Nanobody mutants against UPF0102 protein IJ21_21350

The target is UPF0102 protein IJ21_21350 from Paenibacillaceae.

Target sequence: MNNEYGRMPSALSRRHVTGRKGEQAALEHLERHGYTIIGRNWRCRSGELDLIATEGDRIVFVEVRSRRSVNRFGTPLESVDVRKQLQVRATAQVFLRARGLEHCKIRFDVIAVIIGPGGEIAELKHIEGAF

Starting nanobody, numbered sequentially along the chain: QLQLVETGGGLVKPGGSLRLSCVVSGFTFSLIPIAWVRQAPGKELEWVSDILWGTNSKYYADSVKGRFTISTDNAKNTLYLQMSSLKPEDTAVYYCARVLNVARGSYDYWGQGTQVTVSS

Folding the sequences together gives this model.
């Protein structure tokens, strides 16, 4: 528990799994656009929150979606199905209560990231208030 | 522009107490994590405590739990670190800093620091 907020755990920093390139890109995007990161990969029994940030007086829960550029078919990357939306909302409420933040304004965003053939970030789209 | 100014450092005997202050100016009242970070002579920077401004969401390094208390006073735009049961190993320059990313410990604004010396 103390590793997710107070300091970055060494095991997580050494597990730079290829699938985490999208999350890193989203994190850097948020930092450049005036957000402050207050949580990453926060877990409880209800689920997981990818990124948790603040923008002014609002707490923003960010769902990160990534896909390689060669996968052009399927549901739009920024689309989050209703079951996932409900899970994220429920997990966010657990987070807010655990931190004493249930009175704060909140927002749910999606950041969709396309990973190019060389592992580069080909495209990043930030949808504020996605659900 | 955000500015941070620390005061309250000094010389104190082991077991003593000291309160550090950090006056924060140049920001609108928003949810910003502000931290105390220290550097002992010849050592790397060490995170001590942080608080999400305007809330009770606060955290402490294991080395200071139970001895240090972080708080804010919104009316004075001031962050505090109440230090008790001080030990020689608490000797360091103490900085307040605005946290940009709590997960990787990055900070984008720093104060000038205030010296705390715990010595017999």

All structures and outcomes here are computed predictions about the binding interface, not measurements.

1. Asp50Lys in CDR2 and Val99Asn in CDR3 give a predicted loss against the starting design, the first incumbent. Originally Asp50 only grazes target Tyr5, and Val99 only grazes target Thr36. The mutant cannot be placed reliably on the target, and such faint contacts do not explain why.

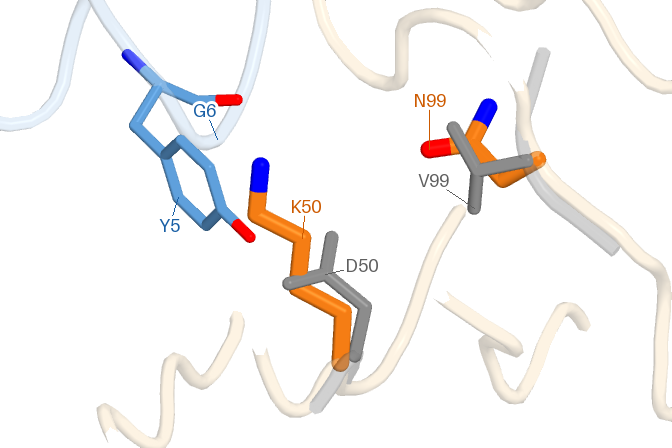
Asp50Lys and Val99Asn are overlaid on the incumbent's pose near target Tyr5 and Gly6, with old side chains gray, new ones orange and target residues blue. These views use one predicted model apiece and draw its polar contacts as dashes; the discussion ignores those that don't recur across predictions.

2. With Leu31Thr and Pro33Asn in CDR1 and Thr55Phe in CDR2, the nanobody is predicted to bind worse. The incumbent's Leu31 nestles among target Thr54, Asp57, Ile59 and Cys104, and its backbone hydrogen-bonds to Thr54 and Gly56. Pro33 rests on target Thr36, and Thr55 on target Leu101. The mutant has no dependable pose. Making CDR1 more polar may spoil its packing, but the larger residue at 55 could also contribute.

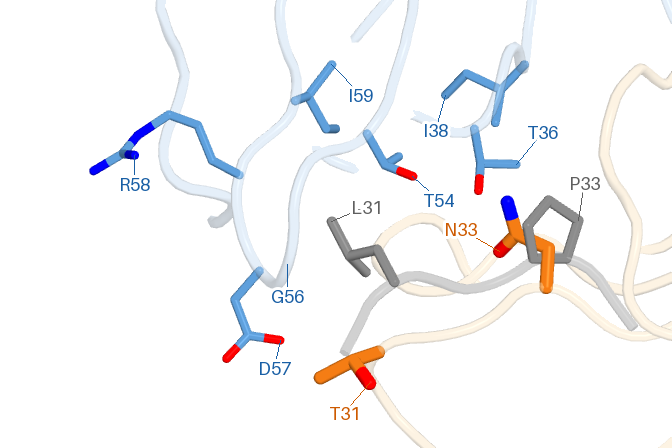
Leu31Thr and Pro33Asn are overlaid on the incumbent's pose beside target Thr36, Thr54, Asp57 and Ile59.

3. The predicted effect of Phe29Tyr in CDR1 with Asn101Tyr in CDR3 is negative. Before the change, Phe29 just brushes target Asp57, while Asn101 hydrogen-bonds to target Glu31 and lies against Ile37. An aromatic ring may be too large for the asparagine's place, though the mutant's placement is too uncertain to show this.

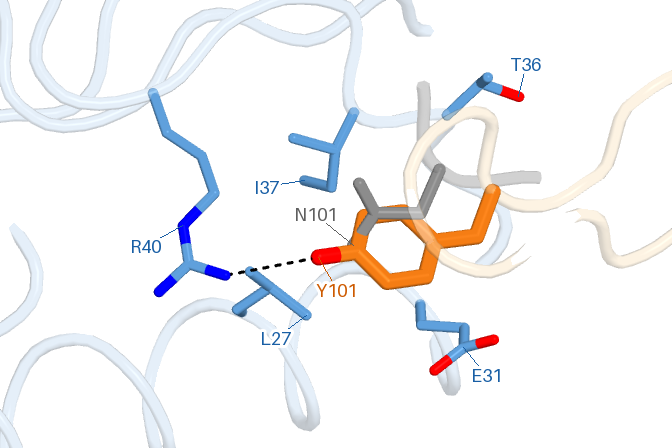
Asn101Tyr is shown with target Leu27, Glu31 and Ile37.

4. Ser30Pro in CDR1 and Asn101Ser leave predicted binding about the same, and the incumbent stays. Ser101 keeps the hydrogen bond to target Glu31 and the contact with Ile37, suggesting that a small polar side chain suffices there. The pose shifts, and Pro30 meets target Asp57 where serine met Gly56. Binder Arg104 gains contact with target Leu27, but Leu31 loses target Gly56 and Ile59, and Val102 loses target Tyr5.

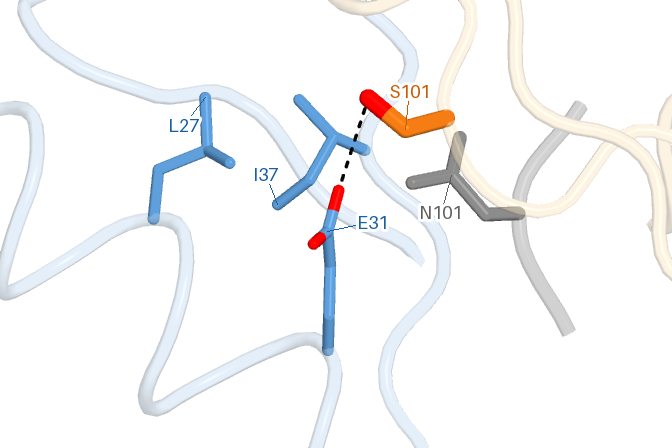
Asn101Ser appears beside target Leu27, Glu31 and Ile37.

5. Leu100Arg in CDR3 brings a large predicted gain, and this mutant becomes the incumbent. Leucine lay against target Glu31, a charged partner for a nonpolar side chain. Arginine keeps the main-chain hydrogen bond with target Ile37 and adds hydrogen bonds to target Thr36 and the backbone of Glu31 and Tyr35. Its long reach and hydrogen-donating tip probably suit these exposed oxygen atoms, which leucine cannot bond to. Elsewhere, binder Leu31 picks up contact with target Arg58.

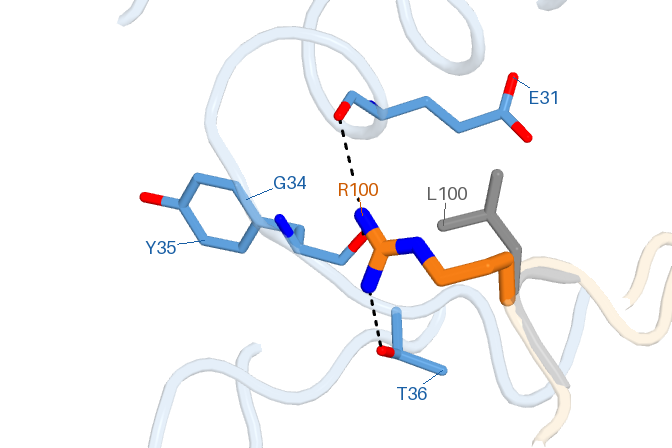
Leu100Arg is shown with target Glu31, Gly34, Tyr35 and Thr36.

6. Combining Ser57Trp and Tyr59Trp in CDR2 with Val102Glu in CDR3 causes a large predicted loss. In the incumbent, Ser57 and Tyr59 both touch target Arg99, the tyrosine also through a hydrogen bond. Val102 pairs its backbone with target Ile37 and sets its side chain against Ile38. No reliable pose emerges for the mutant. A charge beside those isoleucines is a plausible cost, but it cannot be separated from the tryptophans.

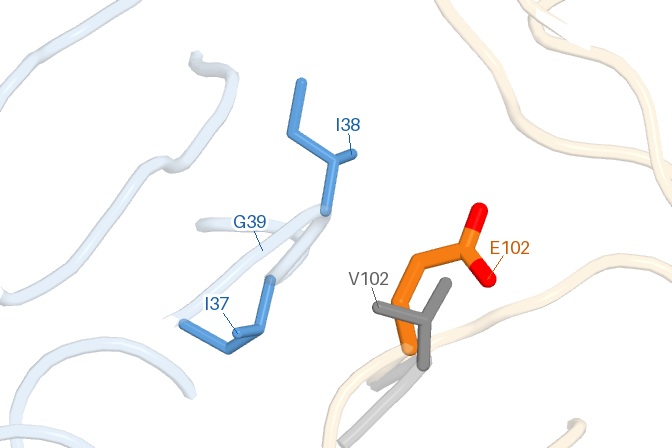
Val102Glu is overlaid on the incumbent's pose next to target Ile37, Ile38 and Gly39.

7. The mutant carrying Lys58Ala in CDR2 and Ala103Val in CDR3 is predicted to bind better, and both mutations are carried forward. Lys58 had no steady partner, whereas in the shifted pose the backbone of Ala58 hydrogen-bonds to target Arg99. Val103 lies against target Arg40 as alanine did, with more nonpolar surface to offer. Either mutation, or both, could account for the gain.

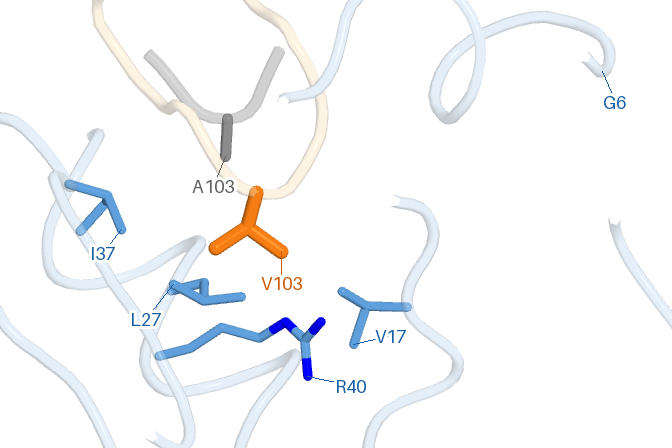
Ala103Val appears among target Leu27, Ile37 and Arg40.

8. For Leu52Ile and Tyr59Phe, both in CDR2, the predicted effect is negative. Leu52 sits against target Ile38 and Leu101, which isoleucine hardly reaches, so leucine's shape seems to fit this hydrophobic patch better. Phe59 retains the tyrosine's contact with target Arg99, but the pose moves and binder Ala58 loses its hydrogen bond to that arginine.

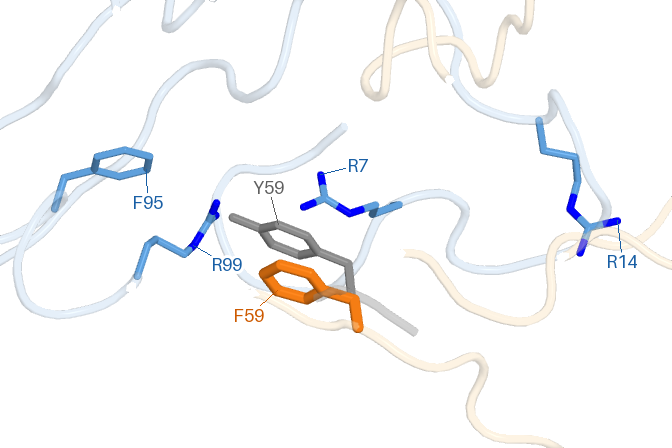
Tyr59Phe is shown with target Arg7, Arg14, Phe95 and Arg99.

9. Phe29Ser together with Leu52Ile and Tyr59Phe yields a predicted loss. Ile52 again makes only faint contact with target Ile38 and Leu101, and as the pose shifts, binder Ser57 and Ala58 both lose their hydrogen bonds to target Arg99. Phe59 touches target Met1 as well as Arg99, Ser29 grazes target Asp57, and Leu31 reaches target Ile59. These additions apparently do not compensate.

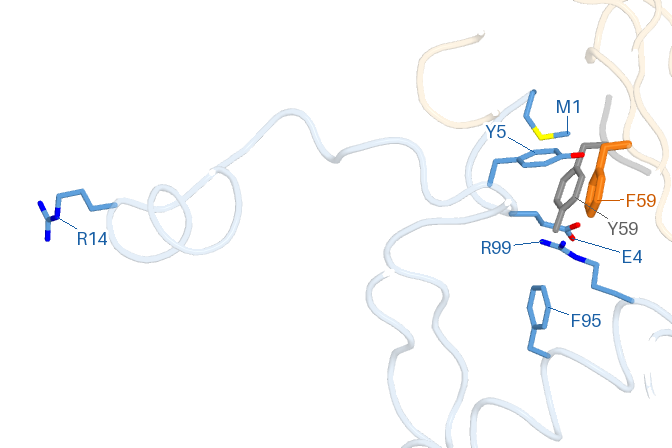
Tyr59Phe appears with target Met1, Tyr5, Phe95 and Arg99.

10. Ser57Asn alone is predicted to be roughly neutral and is not kept. Asparagine preserves the serine's hydrogen bond to target Arg99 and adds packing against Arg99 and Leu101, while binder Leu31 gains a main-chain hydrogen bond with target Gly56. Extra contacts do not necessarily improve predicted binding.

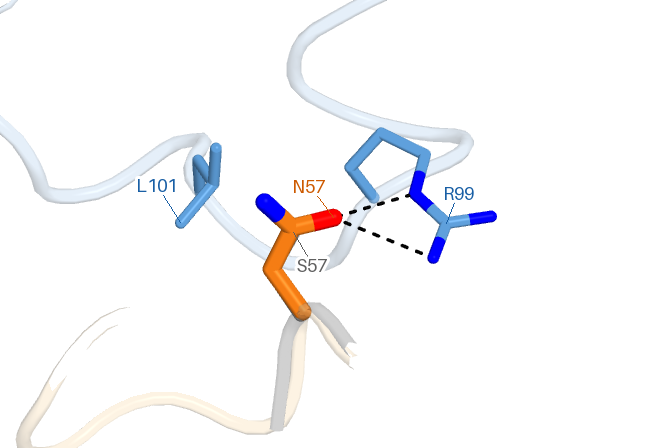
Ser57Asn is shown beside target Arg99 and Leu101.

11. Leu31Val with the reversion Arg100Leu is predicted to bind much worse. The shorter valine still touches target Thr54, but loses the hydrogen bond to it and the contacts with target Asp57, Arg58 and Cys104. Leu100 keeps the backbone pairing with target Ile37 while giving up arginine's bonds to Tyr35 and Thr36. Binder Ala58 and Tyr59 also let go of target Arg99. Mutant 5 suggests that the reversion explains much of the loss.

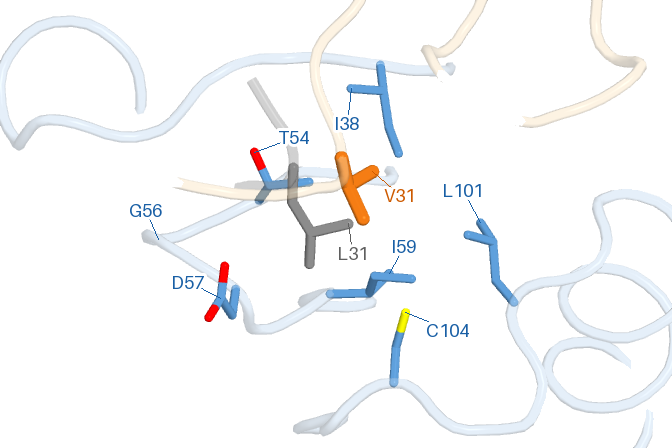
Leu31Val appears among target Thr54, Asp57, Ile59 and Cys104.

12. Asp50Gln, joined by Val103Met and Tyr107Phe in CDR3, has a strongly negative predicted effect. Gln50 brushes target Met1 where aspartate had no steady contact, Met103 extends to target Gly39 as well as Arg40, and position 107 remains without a partner. In the shifted pose, CDR1 gains contacts with target Gly56 and Asp57. However, Leu52 leaves target Ile38, and Ser57 and Ala58 lose their bonds to target Arg99. Loosening CDR2 may be the cost, though no single mutation can be blamed.

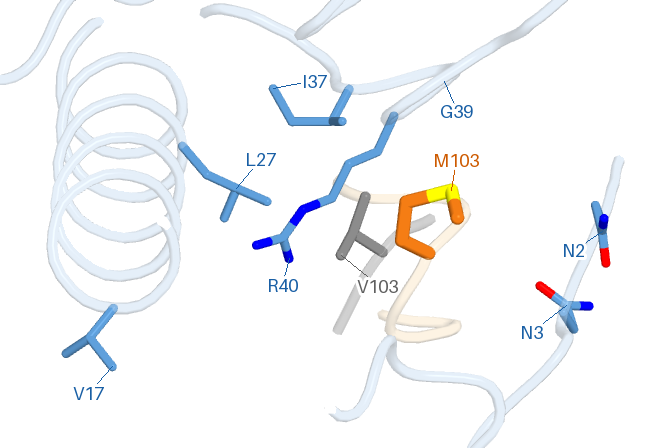
Val103Met is shown with target Leu27, Ile37, Gly39 and Arg40.

13. Pairing Leu31Thr with Asn101Trp produces a large predicted loss. The incumbent uses Leu31 against target Thr54, Asp57, Arg58 and Cys104, and Asn101 against target Glu31 and Ile37. The mutant's position on the target is unresolved. It echoes mutants 2 and 3, with a polar residue at 31 and a bulky ring at 101, but neither change is tested alone.

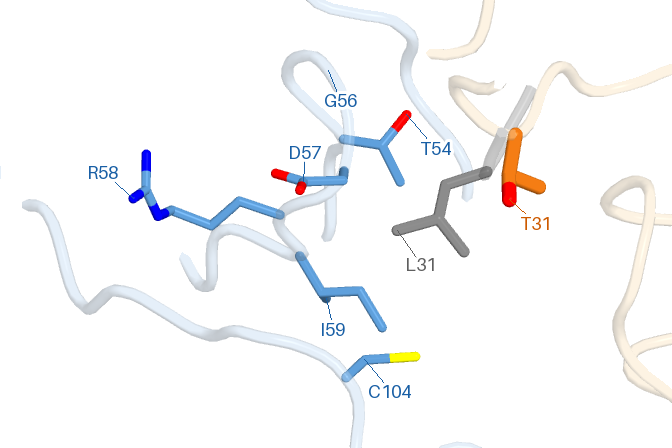
Leu31Thr is overlaid on the incumbent's pose near target Thr54, Asp57, Arg58 and Cys104.

14. With Asp50Arg as its only mutation, the nanobody is predicted to bind far worse. Neither side chain holds a steady target contact, so direct contacts do not explain the result. The pose shifts, and Ala58 loses its bond to target Arg99 while Arg100 gains contact with target Gly34. One possibility is that a large, positive side chain is unwelcome near the target's arginines.

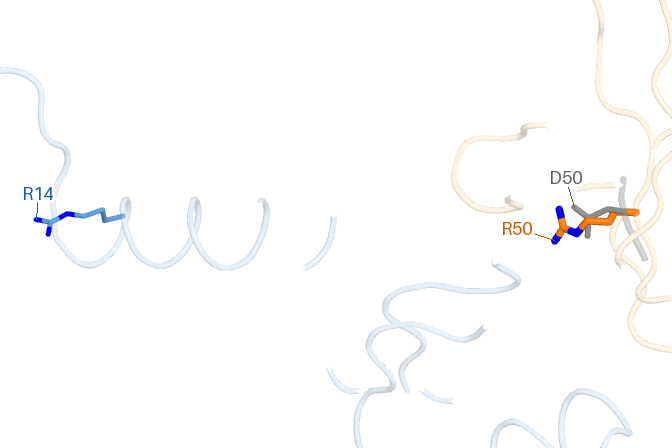
Asp50Arg is shown with target Arg14.

15. Phe29Ser, Tyr59Trp and the CDR3 mutation Ser106Phe deliver a predicted gain and form the new incumbent. The pose adjusts, and the broad ring of Trp59 lies against target Arg7 as well as Arg99, plausibly through cation-pi interactions. Phe106 replaces serine's hydrogen bond to target Glu31 with packing, while position 29 has no steady contact before or after. In this design, binder Asp50 forms a salt bridge with target Arg7. The credit cannot be divided, but Phe29Ser and Tyr59Trp both appeared in losing mutants, so a loss need not rule out every mutation involved.

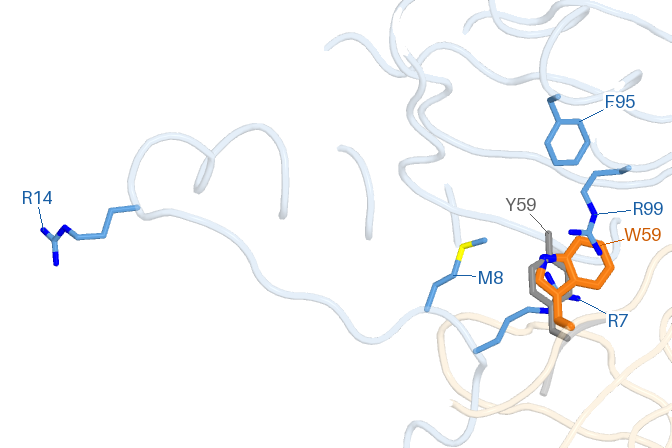
Tyr59Trp appears among target Arg7, Arg14, Phe95 and Arg99.

16. Thr55Tyr, Trp59Glu and Asn101Trp add up to a large predicted loss. They replace the threonine resting on target Leu101, the ring against target Arg7 and Arg99, and the asparagine bonded to target Glu31. The mutant cannot be positioned with confidence. Glutamate might seem a natural partner for arginines, but any attraction does not rescue this combination, which again puts a bulky ring at 101.

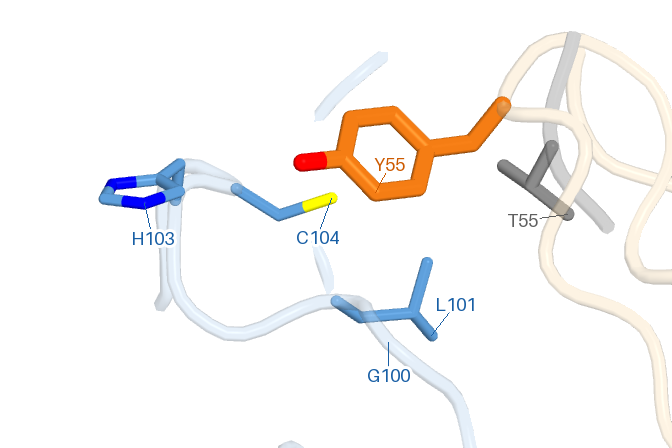
Thr55Tyr is shown beside target Gly100, Leu101, His103 and Cys104.

The best design is mutant 15, which carries Phe29Ser, Lys58Ala, Tyr59Trp, Leu100Arg, Ala103Val and Ser106Phe. It is predicted to bind far better than the starting nanobody, with a confidently modelled interface.

Final sequence: QLQLVETGGGLVKPGGSLRLSCVVSGFTSSLIPIAWVRQAPGKELEWVSDILWGTNSAWYADSVKGRFTISTDNAKNTLYLQMSSLKPEDTAVYYCARVRNVVRGFYDYWGQGTQVTVSS

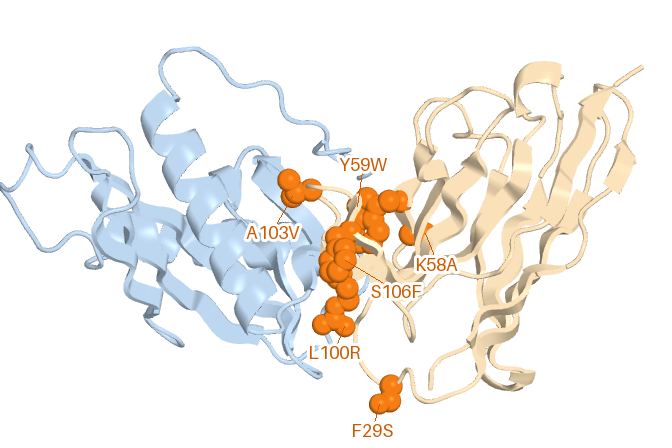
The whole final complex shows the target in pale blue and the binder in pale orange, with side chains that differ from the start as orange spheres.

The predictions favor a CDR3 whose backbone pairs with target Ile37 through positions 100 and 102. The clearest preference is for arginine at 100, which hydrogen-bonds to target Thr36 and the neighboring backbone. Position 101 suits a small polar residue, asparagine or serine, facing target Glu31, which also forms a salt bridge with binder Arg104 and touches Phe106. Valines at 102 and 103 cover target Ile37, Ile38, Leu27 and Arg40.

In the other loops, the favored design keeps Leu31 against target Thr54, Asp57 and Arg58, and Leu52 on target Ile38 and Leu101. It meets target Arg99 with a small polar side chain at 57, the backbone of 58 and an aromatic ring at 59, and target Arg7 with that ring and Asp50.

The predictions argue most directly against arginine at binder position 50 and leucine at 100. On evidence from combined mutations only, they also disfavor lysine or glutamine at 50, shorter side chains at 31, isoleucine at 52, aromatic rings at 55 or 101, and glutamate at 59 or 102.